Substitutions in an antibody Fv against a Serratia RNase A-like domain

The starting design was an antibody Fv set against an RNase A-like domain-containing protein from Serratia, possibly represented by just one domain. All structures and binding outcomes here were computed, and none was measured in an assay.

Target sequence: MHGAKAKEELAARLKSTEHLVRKPNAVSSFSNINLAEASISNALKVNKEWIKLWAAGQPRHNLVIAYDTGKVIGYTLFRGSDKLVNATKVKVVLKYETYNGKSYYILTAFPEV

Starting Fv: VH: DVQLQESGPSLVKPSQTLSLTCSVTGDSFDFDEWSWIRKFPGNRLEYMGFVKSDGKTGYNPSLKSRISITRDTSKNQYYLDLNSVTTEDTATYYCANGPGEYWGQGTLVTVSA VL: DIVLTQSPATLSVTPGNSVSLSCRASQSVIIFFHWYQQKSHESPRLLIKYVRQSQSGIPSRFSGSGSGTDFTLSINSVETEDFGMYFCQQDYSSPVTFGGGTKLEIK

Predicted complex (target, then binder):
């Protein structure tokens, strides 16, 4: 989904938060699912040792890893703007969980400028 | 964005129970843990304990027989009770979310006869 | 309890110069090590989580390094708004503990 449709969807997401006391200043979306999967996979790969150390300590809090892919992987729309801004960074939030036989899982991920 | 605010008495007599409330407003649905921390005169910080959304608690052993941290999720409030206070409990009391990303403004509590 | 020893207790610096603040743990905390700033009359502010992970909105002149028992907070080109107290914290082993603090003051 590109161009005018992507901006329209992001604008709708900003509008849906207009009533909140602490509304987000921006919303973002990956250009497509293939770029999302690739960028997330790369972020996990380059942070592999960091994640292993974090997970080994049975952490009480989420780990946020970030990776600059060096290429456009998505778009951000800032509140009050009508222009999409290219995003090259990915943020991945990991949550520690031992219940389902895994030590952690991806809670959410999003592109970032 | 999340806002935390401590409230309660600023003066407590020795042997009484110090009771404080942490009121949380804003978008806190991702948070699973809330903590109380205090700062003594002389800039020493002491972690007091936490309560999780499921009611699980953990307390500093130095306070274990005197401390209780509870929650009321319907009010989004978190409570500190410290029993049998002495002048050594005079400090500024803070509430914070588990990762320490958001802190209240702090409330000075003086224990004096 | 894991004791965190911060040094120096006070660090005087002229704005524009760079400094390093040290924190040593009495036993390994692996990467479960964090830095806070507290300015006069303010609440603590999380600067860096898990040794080197800068929080959103923290100036790039702040960076963290170290592992195990020895950790460093570096501030390149100190600015006037950076003066205040700096605390390290570990949450590897219960109870959570803080260092005694380093006061960063104008020279």
């Amino acid at each position: 989904m590109h161009g005018a449709k992507a901006k329209e969807e992001l604008a709708a997401r900003l509008k849906s938060t207009e009533h909140l006391v602490r509304k987000p200043n921006a919303v973002s979306s990956f250009s497509n699912i293939n770029l999302a999967e690739a960028s997330i996979s790369n972020a996990l790969k380059v942070n592999k040792e960091w994640i292993k150390l974090w997970a080994a300590g049975q952490p009480r809090h989420n780990l946020v890893i970030a990776y600059d892919t060096g290429k456009v992987i998505g778009y951000t729309l800032f509140r009050g703007s009508d222009k999409l801004v290219n995003a090259t960074k990915v943020k991945v939030v990991l949550k520690y969980e031992t219940y389902n036989g895994k030590s952690y899982y991806i809670l959410t991920a999003f592109p970032e400028v | 964005d999340v806002q935390l605010q401590e409230s309660g008495p600023s003066l407590v007599k020795p042997s009484q129970t110090l009771s404080l409330t942490c009121s949380v407003t804003g978008d806190s649905f991702d948070f699973d843990e809330w903590s109380w921390i205090r700062k003594f005169p002389g800039n020493r910080l002491e972690y007091m304990g936490f309560v999780k959304s499921d009611g699980k608690t953990g307390y500093n052993p130095s306070l274990k027989s005197r401390i209780s941290i509870t929650r009321d999720t319907s009010k989004n409030q978190y409570y500190l009770d410290l029993n049998s206070v002495t002048t050594e409990d005079t400090a500024t009391y803070y509430c914070a979310n588990g990762p320490g990303e958001y802190w209240g403004q702090g409330t000075l509590v003086t224990v004096s006869a | 309890d894991i004791v965190l020893t911060q040094s120096p207790a006070t660090l005087s610096v002229t704005p524009g110069n760079s400094v390093s603040l040290s924190c040593r743990a009495s036993q390994s905390v692996i990467i479960f090590f964090h830095w806070y700033q507290q300015k006069s009359h303010e609440s603590p502010r999380l600067l860096i989580k898990y040794v080197r992970q800068s929080q959103s909105g923290i100036p790039s002149r702040f960076s963290g390094s170290g592992s195990g028992t020895d950790f460093t907070l570096s501030i390149n080109s100190v600015e006037t708004e950076d003066f205040g107290m700096y605390f390290c914290q570990q949450d590897y082993s219960s109870p959570v503990t803080f260092g005694g603090g380093t006061k960063l003051e104008i020279k």

Residues are numbered sequentially along each chain, not by an antibody convention. The light chain covered a hydrophobic patch, with Ile30, Ile31 and Phe32 of CDR-L1 and Tyr50 through Gln53 of CDR-L2 lying across the target's helical Trp50, Leu53 and Trp54, loop residues Gly57 and Pro59, and strand residues Leu63 and Val64. Heavy-chain Glu33 and Tyr47 engaged target Arg60, CDR-H3 met target His61, and heavy-chain Asp1 formed a salt bridge with target Arg22.

The first mutant combined heavy-chain E101D with light-chain Q53E. Glu101, in CDR-H3, had no stable contact, while Gln53 lay against target Val64 and hydrogen-bonded to its backbone. Predicted binding was improved, and this became the parent sequence. Glu53 kept the glutamine's contacts, Asp101 grazed target Arg22, and light-chain Lys49 gained a hydrogen bond to the backbone of target Asn62. Either substitution could have been responsible.

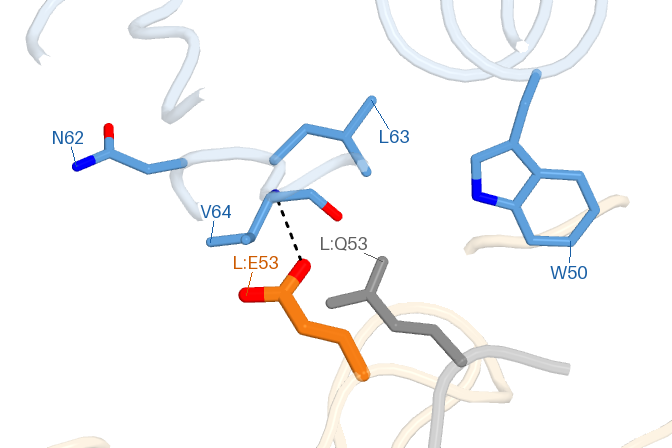
Light-chain Q53E near target Trp50, Asn62, Leu63 and Val64, with the old side chain gray, the new one orange and target residues blue. Throughout, dashed lines are the polar contacts of just the one model drawn; some don't hold up in repeat predictions, and the text doesn't count them.

Light-chain D91Y replaced a CDR-L3 aspartate that rested against target Arg60. The result was a large predicted loss. Tyr91 hydrogen-bonded to target His61, but the Fv shifted and lost contacts with target His61, Asn62 and Arg22 elsewhere. Trading a small acid for a bulky neutral ring beside an arginine probably cost more than the new bond returned.

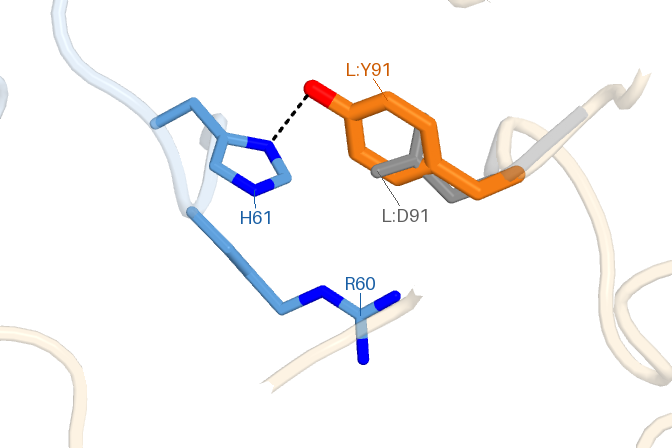
Light-chain D91Y with target Arg60 and His61.

Heavy-chain P99S altered a CDR-H3 proline that touched target His61 and bonded to it through its own backbone. Predicted binding was essentially unchanged, and the parent sequence stayed. Ser99 only brushed His61, although new contacts from light-chain His34 to target His61 and light-chain Tyr50 to target Trp54 may have compensated.

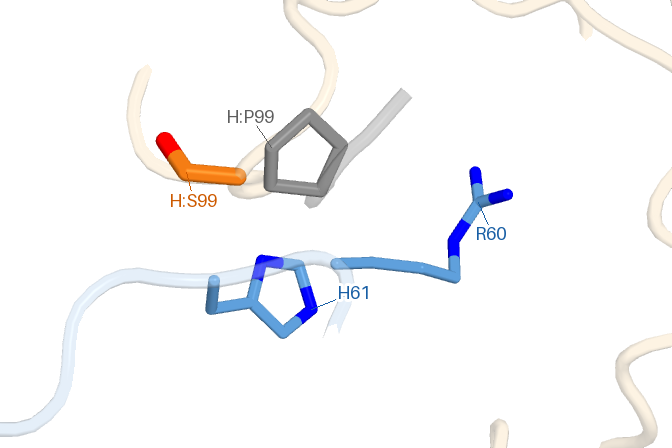
Heavy-chain P99S beside target Arg60 and His61.

Light-chain Ile31 nestled against target Trp50, Leu53 and Trp54, and I31G removed its side chain. This mutant was expected to be a far weaker binder. No reliable placement on the target emerged. The branched hydrocarbon probably anchored CDR-L1 on the helix, and glycine may also have loosened the loop.

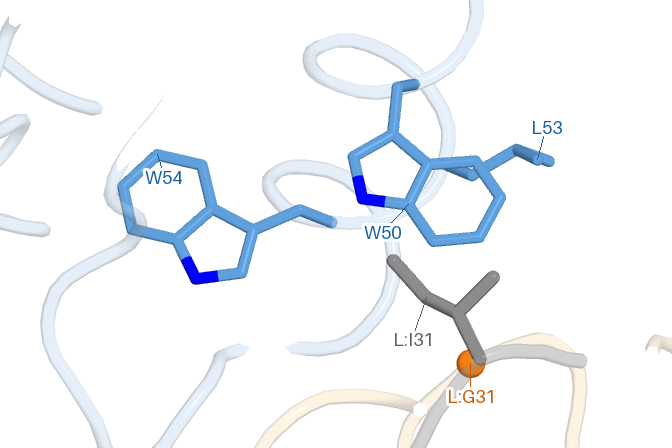
Light-chain I31G, laid onto the parent's pose, with target Trp50, Leu53 and Trp54.

Heavy-chain P99A returned to the proline at target His61. Predicted affinity was about the same, and the substitution was not kept. Ala99 preserved the backbone hydrogen bond without the packing, suggesting that the proline ring contributed little.

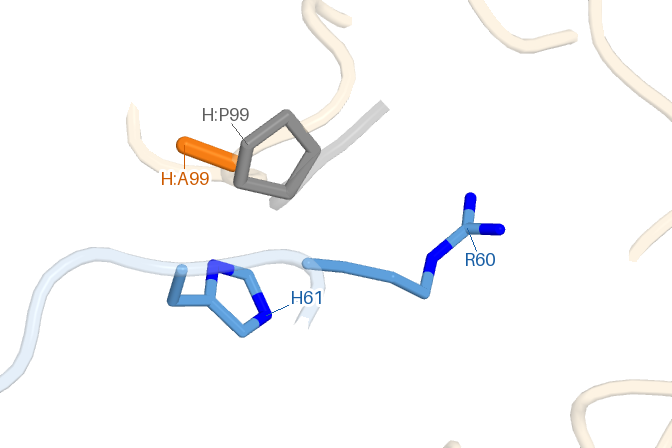
Heavy-chain P99A near target Arg60 and His61.

Light-chain E53L and D91V together replaced the acids at target Val64 and Arg60, respectively. The mutant underperformed in silico. Leu53 settled against target Trp50, Val91 had no lasting partner, and the Fv moved, bringing CDR-H1 onto the target while heavy-chain Pro99 and Tyr102 lost their contacts. Neither aliphatic side chain could offer a hydrogen bond or charge, a plausible cause, though their effects were not separable.

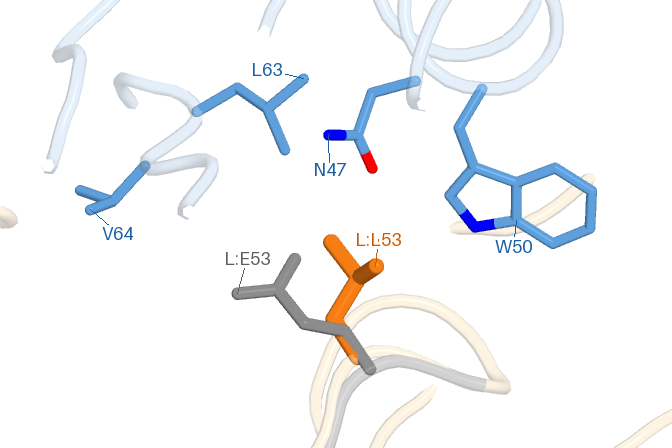
Light-chain E53L with target Asn47, Trp50, Leu63 and Val64, the parent laid onto the mutant's pose.

Light-chain F32Y added a hydroxyl to the ring lying on target Trp54, Gly57 and Pro59. There was no clear predicted gain or loss, so the parent sequence stood. Tyr32 hydrogen-bonded to the backbone of Trp54 and Gly57 but packed only against Gly57 and Pro59, apparently an even trade.

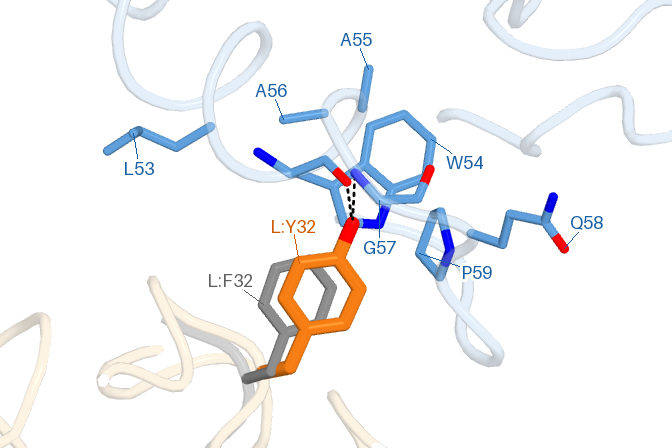
Light-chain F32Y along the target stretch from Leu53 to Pro59.

Heavy-chain E33Y was paired with light-chain I30F. Glu33, in CDR-H1, had formed a salt bridge with target Arg60, and Ile30 had leaned on target Leu53. Predicted binding was reduced. Tyr33 still hydrogen-bonded to Arg60 and lay against it, but without a complementary charge, and Phe30 scarcely reached Leu53. Either weakened interaction could explain the decline.

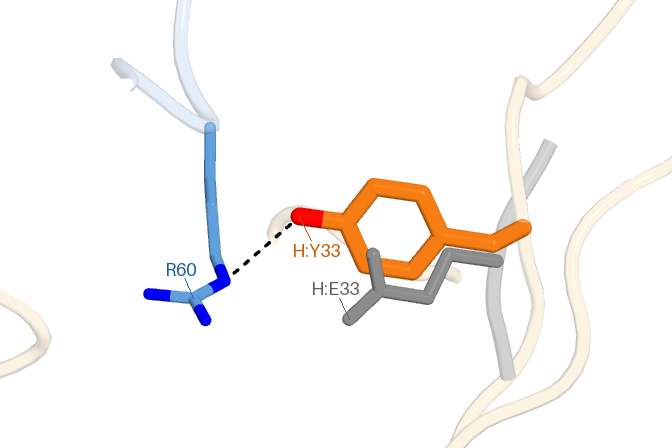
Heavy-chain E33Y facing target Arg60.

Another mutant carried light-chain I31R, Y50W and R52L. Ile31 had contacted target Trp50, Leu53 and Trp54, and Arg52 target Trp50. Tyr50 had touched target Trp54, His61 and Leu63, hydrogen-bonding to the backbone of Arg60 and His61. Predicted affinity was lower. The new tryptophan spread more widely, but Arg31 retained only target Trp50, Leu52 had no steady partner, and neighboring light-chain contacts disappeared. A charge at the hydrophobic anchor may have hurt, though no substitution was isolated.

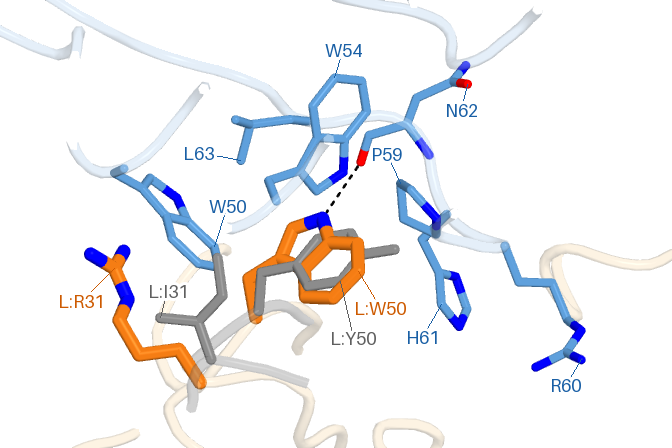
Light-chain Y50W and I31R with target Trp50, Trp54 and Pro59 through Leu63.

Heavy-chain P99I, at target His61, came with light-chain E53Q, which restored the original glutamine at target Val64. The mutant underperformed by a wide margin in silico. Ile99 touched His61 without the backbone bond, and Gln53 only skimmed the target as the Fv shifted. Glutamine had bonded to Val64 in the starting design, so the trouble may have lain in the combination.

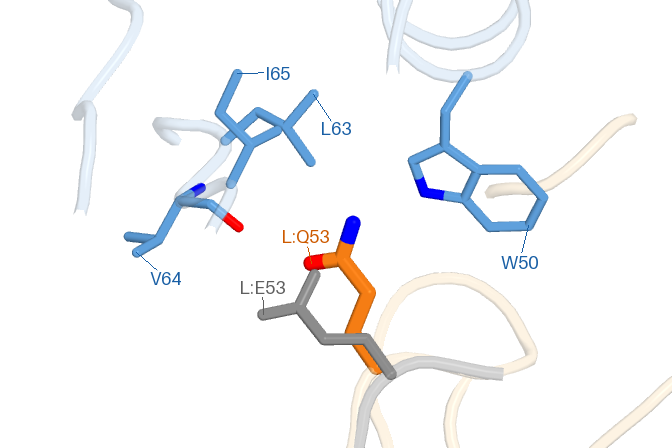
Light-chain E53Q with target Trp50, Leu63, Val64 and Ile65, the parent laid onto the mutant's pose.

Light-chain S94D changed a CDR-L3 serine with no consistent target contact. It brought a predicted gain and joined the parent sequence. Asp94 approached target Arg60 only lightly, and light-chain His34 came against target His61. Electrostatic attraction, which needs no tight packing, was the likely benefit.

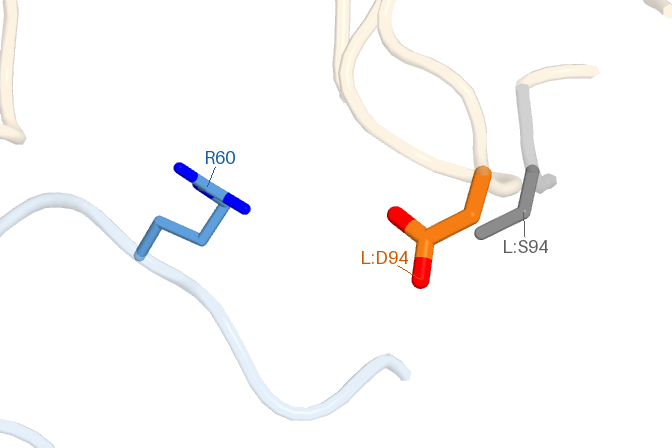
Light-chain S94D near target Arg60.

Light-chain E53Y and Y92N replaced the glutamate bonded to target Val64 and a CDR-L3 tyrosine that grazed target Gly57. Predicted binding was sharply reduced. Tyr53 hydrogen-bonded to target Asn47 and lay among Asn47, Trp50 and Leu63, leaving Val64. Asn92 made no stable contact, and heavy-chain Asp101 lost its backbone bond to target Arg22. The new aromatic packing apparently could not offset these losses, whichever mattered most.

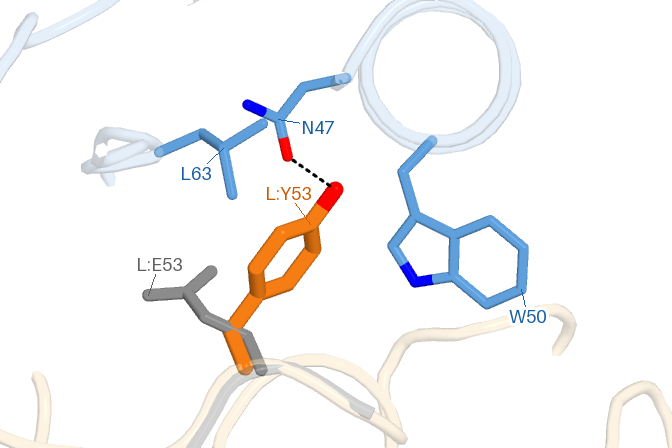
Light-chain E53Y with target Asn47, Trp50 and Leu63, the parent laid onto the mutant's pose.

Light-chain Y50F removed the hydroxyl from a residue that contacted target Trp54, His61 and Leu63 and bonded to the His61 backbone. The mutant matched the parent sequence in silico and was set aside. Phe50 kept the packing without the hydrogen bond, implying that the ring did most of the work.

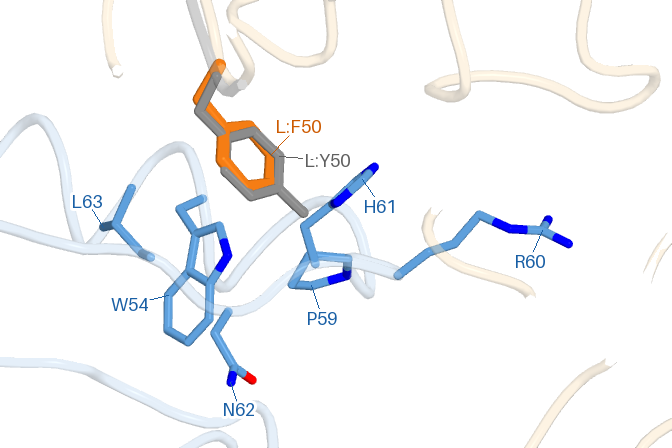
Light-chain Y50F with target Trp54 and Pro59 through Leu63.

Heavy-chain G98L and P99S were combined with light-chain F32H. Gly98 had no steady contact in the parent sequence, Pro99 engaged target His61, and Phe32 covered target Trp54, Gly57 and Pro59. This mutant was expected to be a stronger binder and became the parent sequence. His32 kept that packing while hydrogen-bonding to the backbone of target Leu53 and Trp54. Ser99 bonded to the target Arg60 backbone, Leu98 brushed His61, and heavy-chain Gly100 and light-chain Tyr92 picked up target Arg22 and Gly57, respectively. A polar ring plausibly suited the helix end, where carbonyls lack partners, but the credit could not be divided. P99S alone had been neutral earlier.

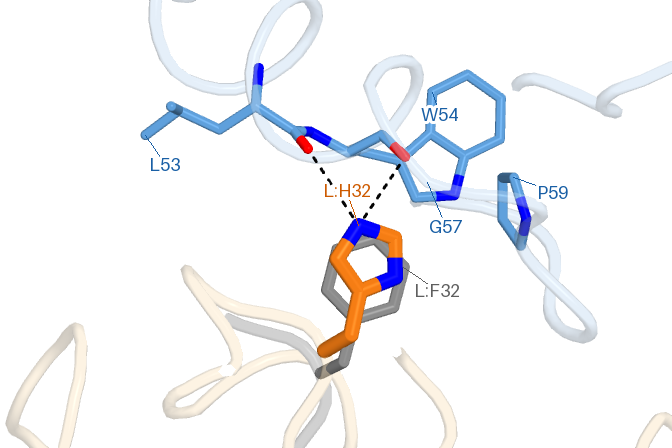
Light-chain F32H with target Leu53, Trp54, Gly57 and Pro59.

Heavy-chain G100D gave a side chain to the CDR-H3 glycine whose backbone bonded to target Arg22. Predicted binding was effectively unchanged, and glycine was retained. Asp100 made the same backbone bond and no salt bridge, so its carboxylate seemed to add little.

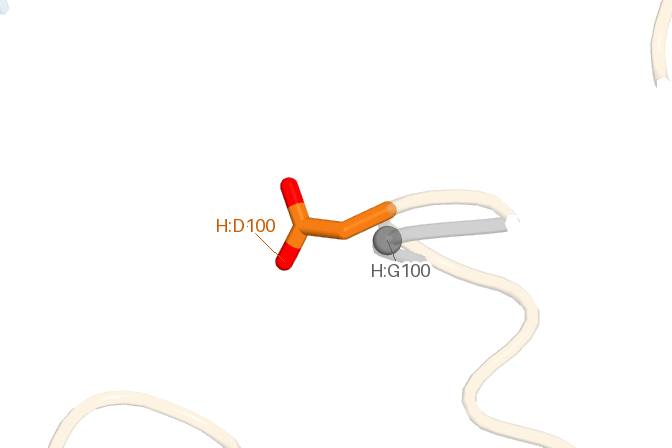
Heavy-chain G100D, with no target residue close enough to be drawn.

Heavy-chain L98E was tried with light-chain D91Q and Y92M. Leu98 had lightly touched target His61, Asp91 had done the same with Arg60 and His61, and Tyr92 had rested on target Gly57. Predicted affinity was much lower. Gln91 contacted Arg60 and hydrogen-bonded to His61, but Glu98 remained peripheral, Met92 lost Gly57, and heavy-chain Gly100 lost target Arg22. Although not isolated here, neutralizing Asp91 had again accompanied a predicted loss.

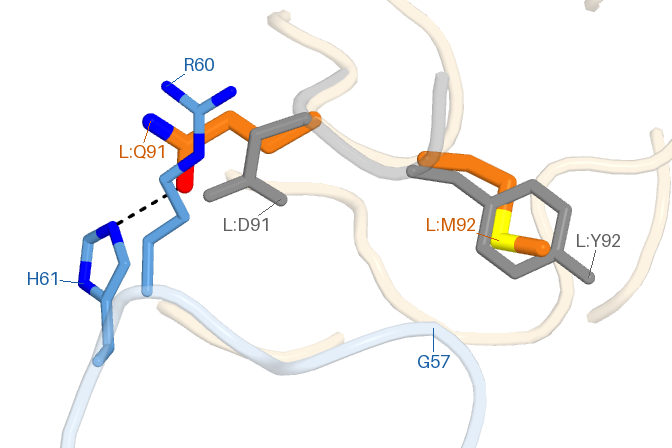
Light-chain D91Q and Y92M near target Gly57, Arg60 and His61.

Heavy-chain S99I replaced the serine bonded to the backbone of target Arg60. The mutant neither outperformed nor underperformed in silico, and serine stayed. Ile99 exchanged the bond for packing against target Arg60 and His61, suggesting that isoleucine was not inherently harmful here, despite the earlier P99I mutant.

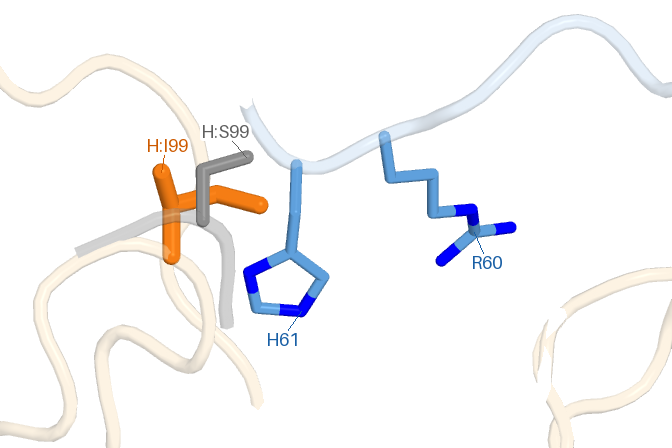
Heavy-chain S99I beside target Arg60 and His61.

Heavy-chain D101N and light-chain R52K altered an aspartate whose backbone bonded to target Arg22 and an arginine lying on target Trp50. The pair gave a predicted loss. Asn101 only grazed Arg22, Lys52 left Trp50, and CDR-L1 lost contacts with target Leu53, although heavy-chain Asp30 gained a salt bridge with target Lys95. Losing either the negative charge or the flat guanidinium group against the indole could have been costly.

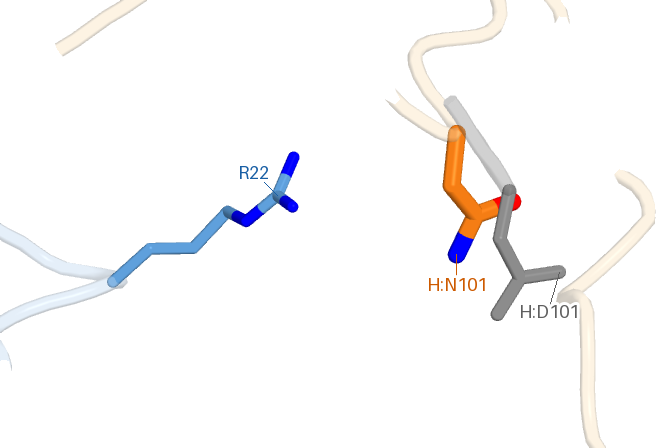
Heavy-chain D101N near target Arg22.

The best design overall carried heavy-chain G98L, P99S and E101D with light-chain F32H, Q53E and S94D. It far outperformed the starting design in silico, with a confidently modelled interface in which light-chain Asp94 had joined heavy-chain Glu33 in salt bridges to target Arg60.

Final Fv: VH: DVQLQESGPSLVKPSQTLSLTCSVTGDSFDFDEWSWIRKFPGNRLEYMGFVKSDGKTGYNPSLKSRISITRDTSKNQYYLDLNSVTTEDTATYYCANLSGDYWGQGTLVTVSA VL: DIVLTQSPATLSVTPGNSVSLSCRASQSVIIHFHWYQQKSHESPRLLIKYVRESQSGIPSRFSGSGSGTDFTLSINSVETEDFGMYFCQQDYSDPVTFGGGTKLEIK

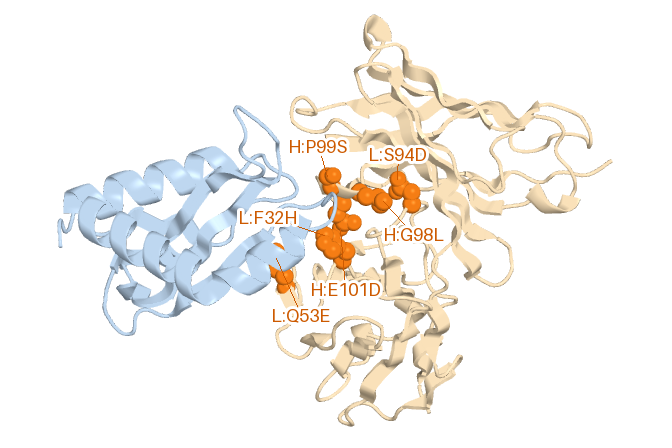
The final complex, with the target pale blue, the Fv pale orange and side chains that differ from the start as orange spheres.

The predictions favored hydrophobic cover over target Trp50, Leu53, Trp54 and Leu63, supplied by light-chain Ile31 and a phenyl or phenol ring at light-chain position 50, flanked by Ile30 and Arg52. At light-chain position 32 they accepted rings that reached target Gly57 and Pro59, with histidine in the best combination. Around target Arg60 they favored acids at light-chain positions 91 and 94 and, less certainly, heavy-chain position 33. The best design also held the target Val64 backbone through light-chain Glu53, and target Arg22 through heavy-chain Asp1 and positions 100 to 102. Heavy-chain positions 99 and 100 tolerated different side chains.

The predictions argued most clearly against stripping light-chain Ile31 of its side chain or putting a bulky neutral ring in place of light-chain Asp91. Replacing light-chain Arg52, Glu53 or Tyr92 also accompanied predicted losses, though only in combinations. New contacts were of little use when they came at the expense of the existing hydrophobic cover, charge pairing or overall seating of the Fv.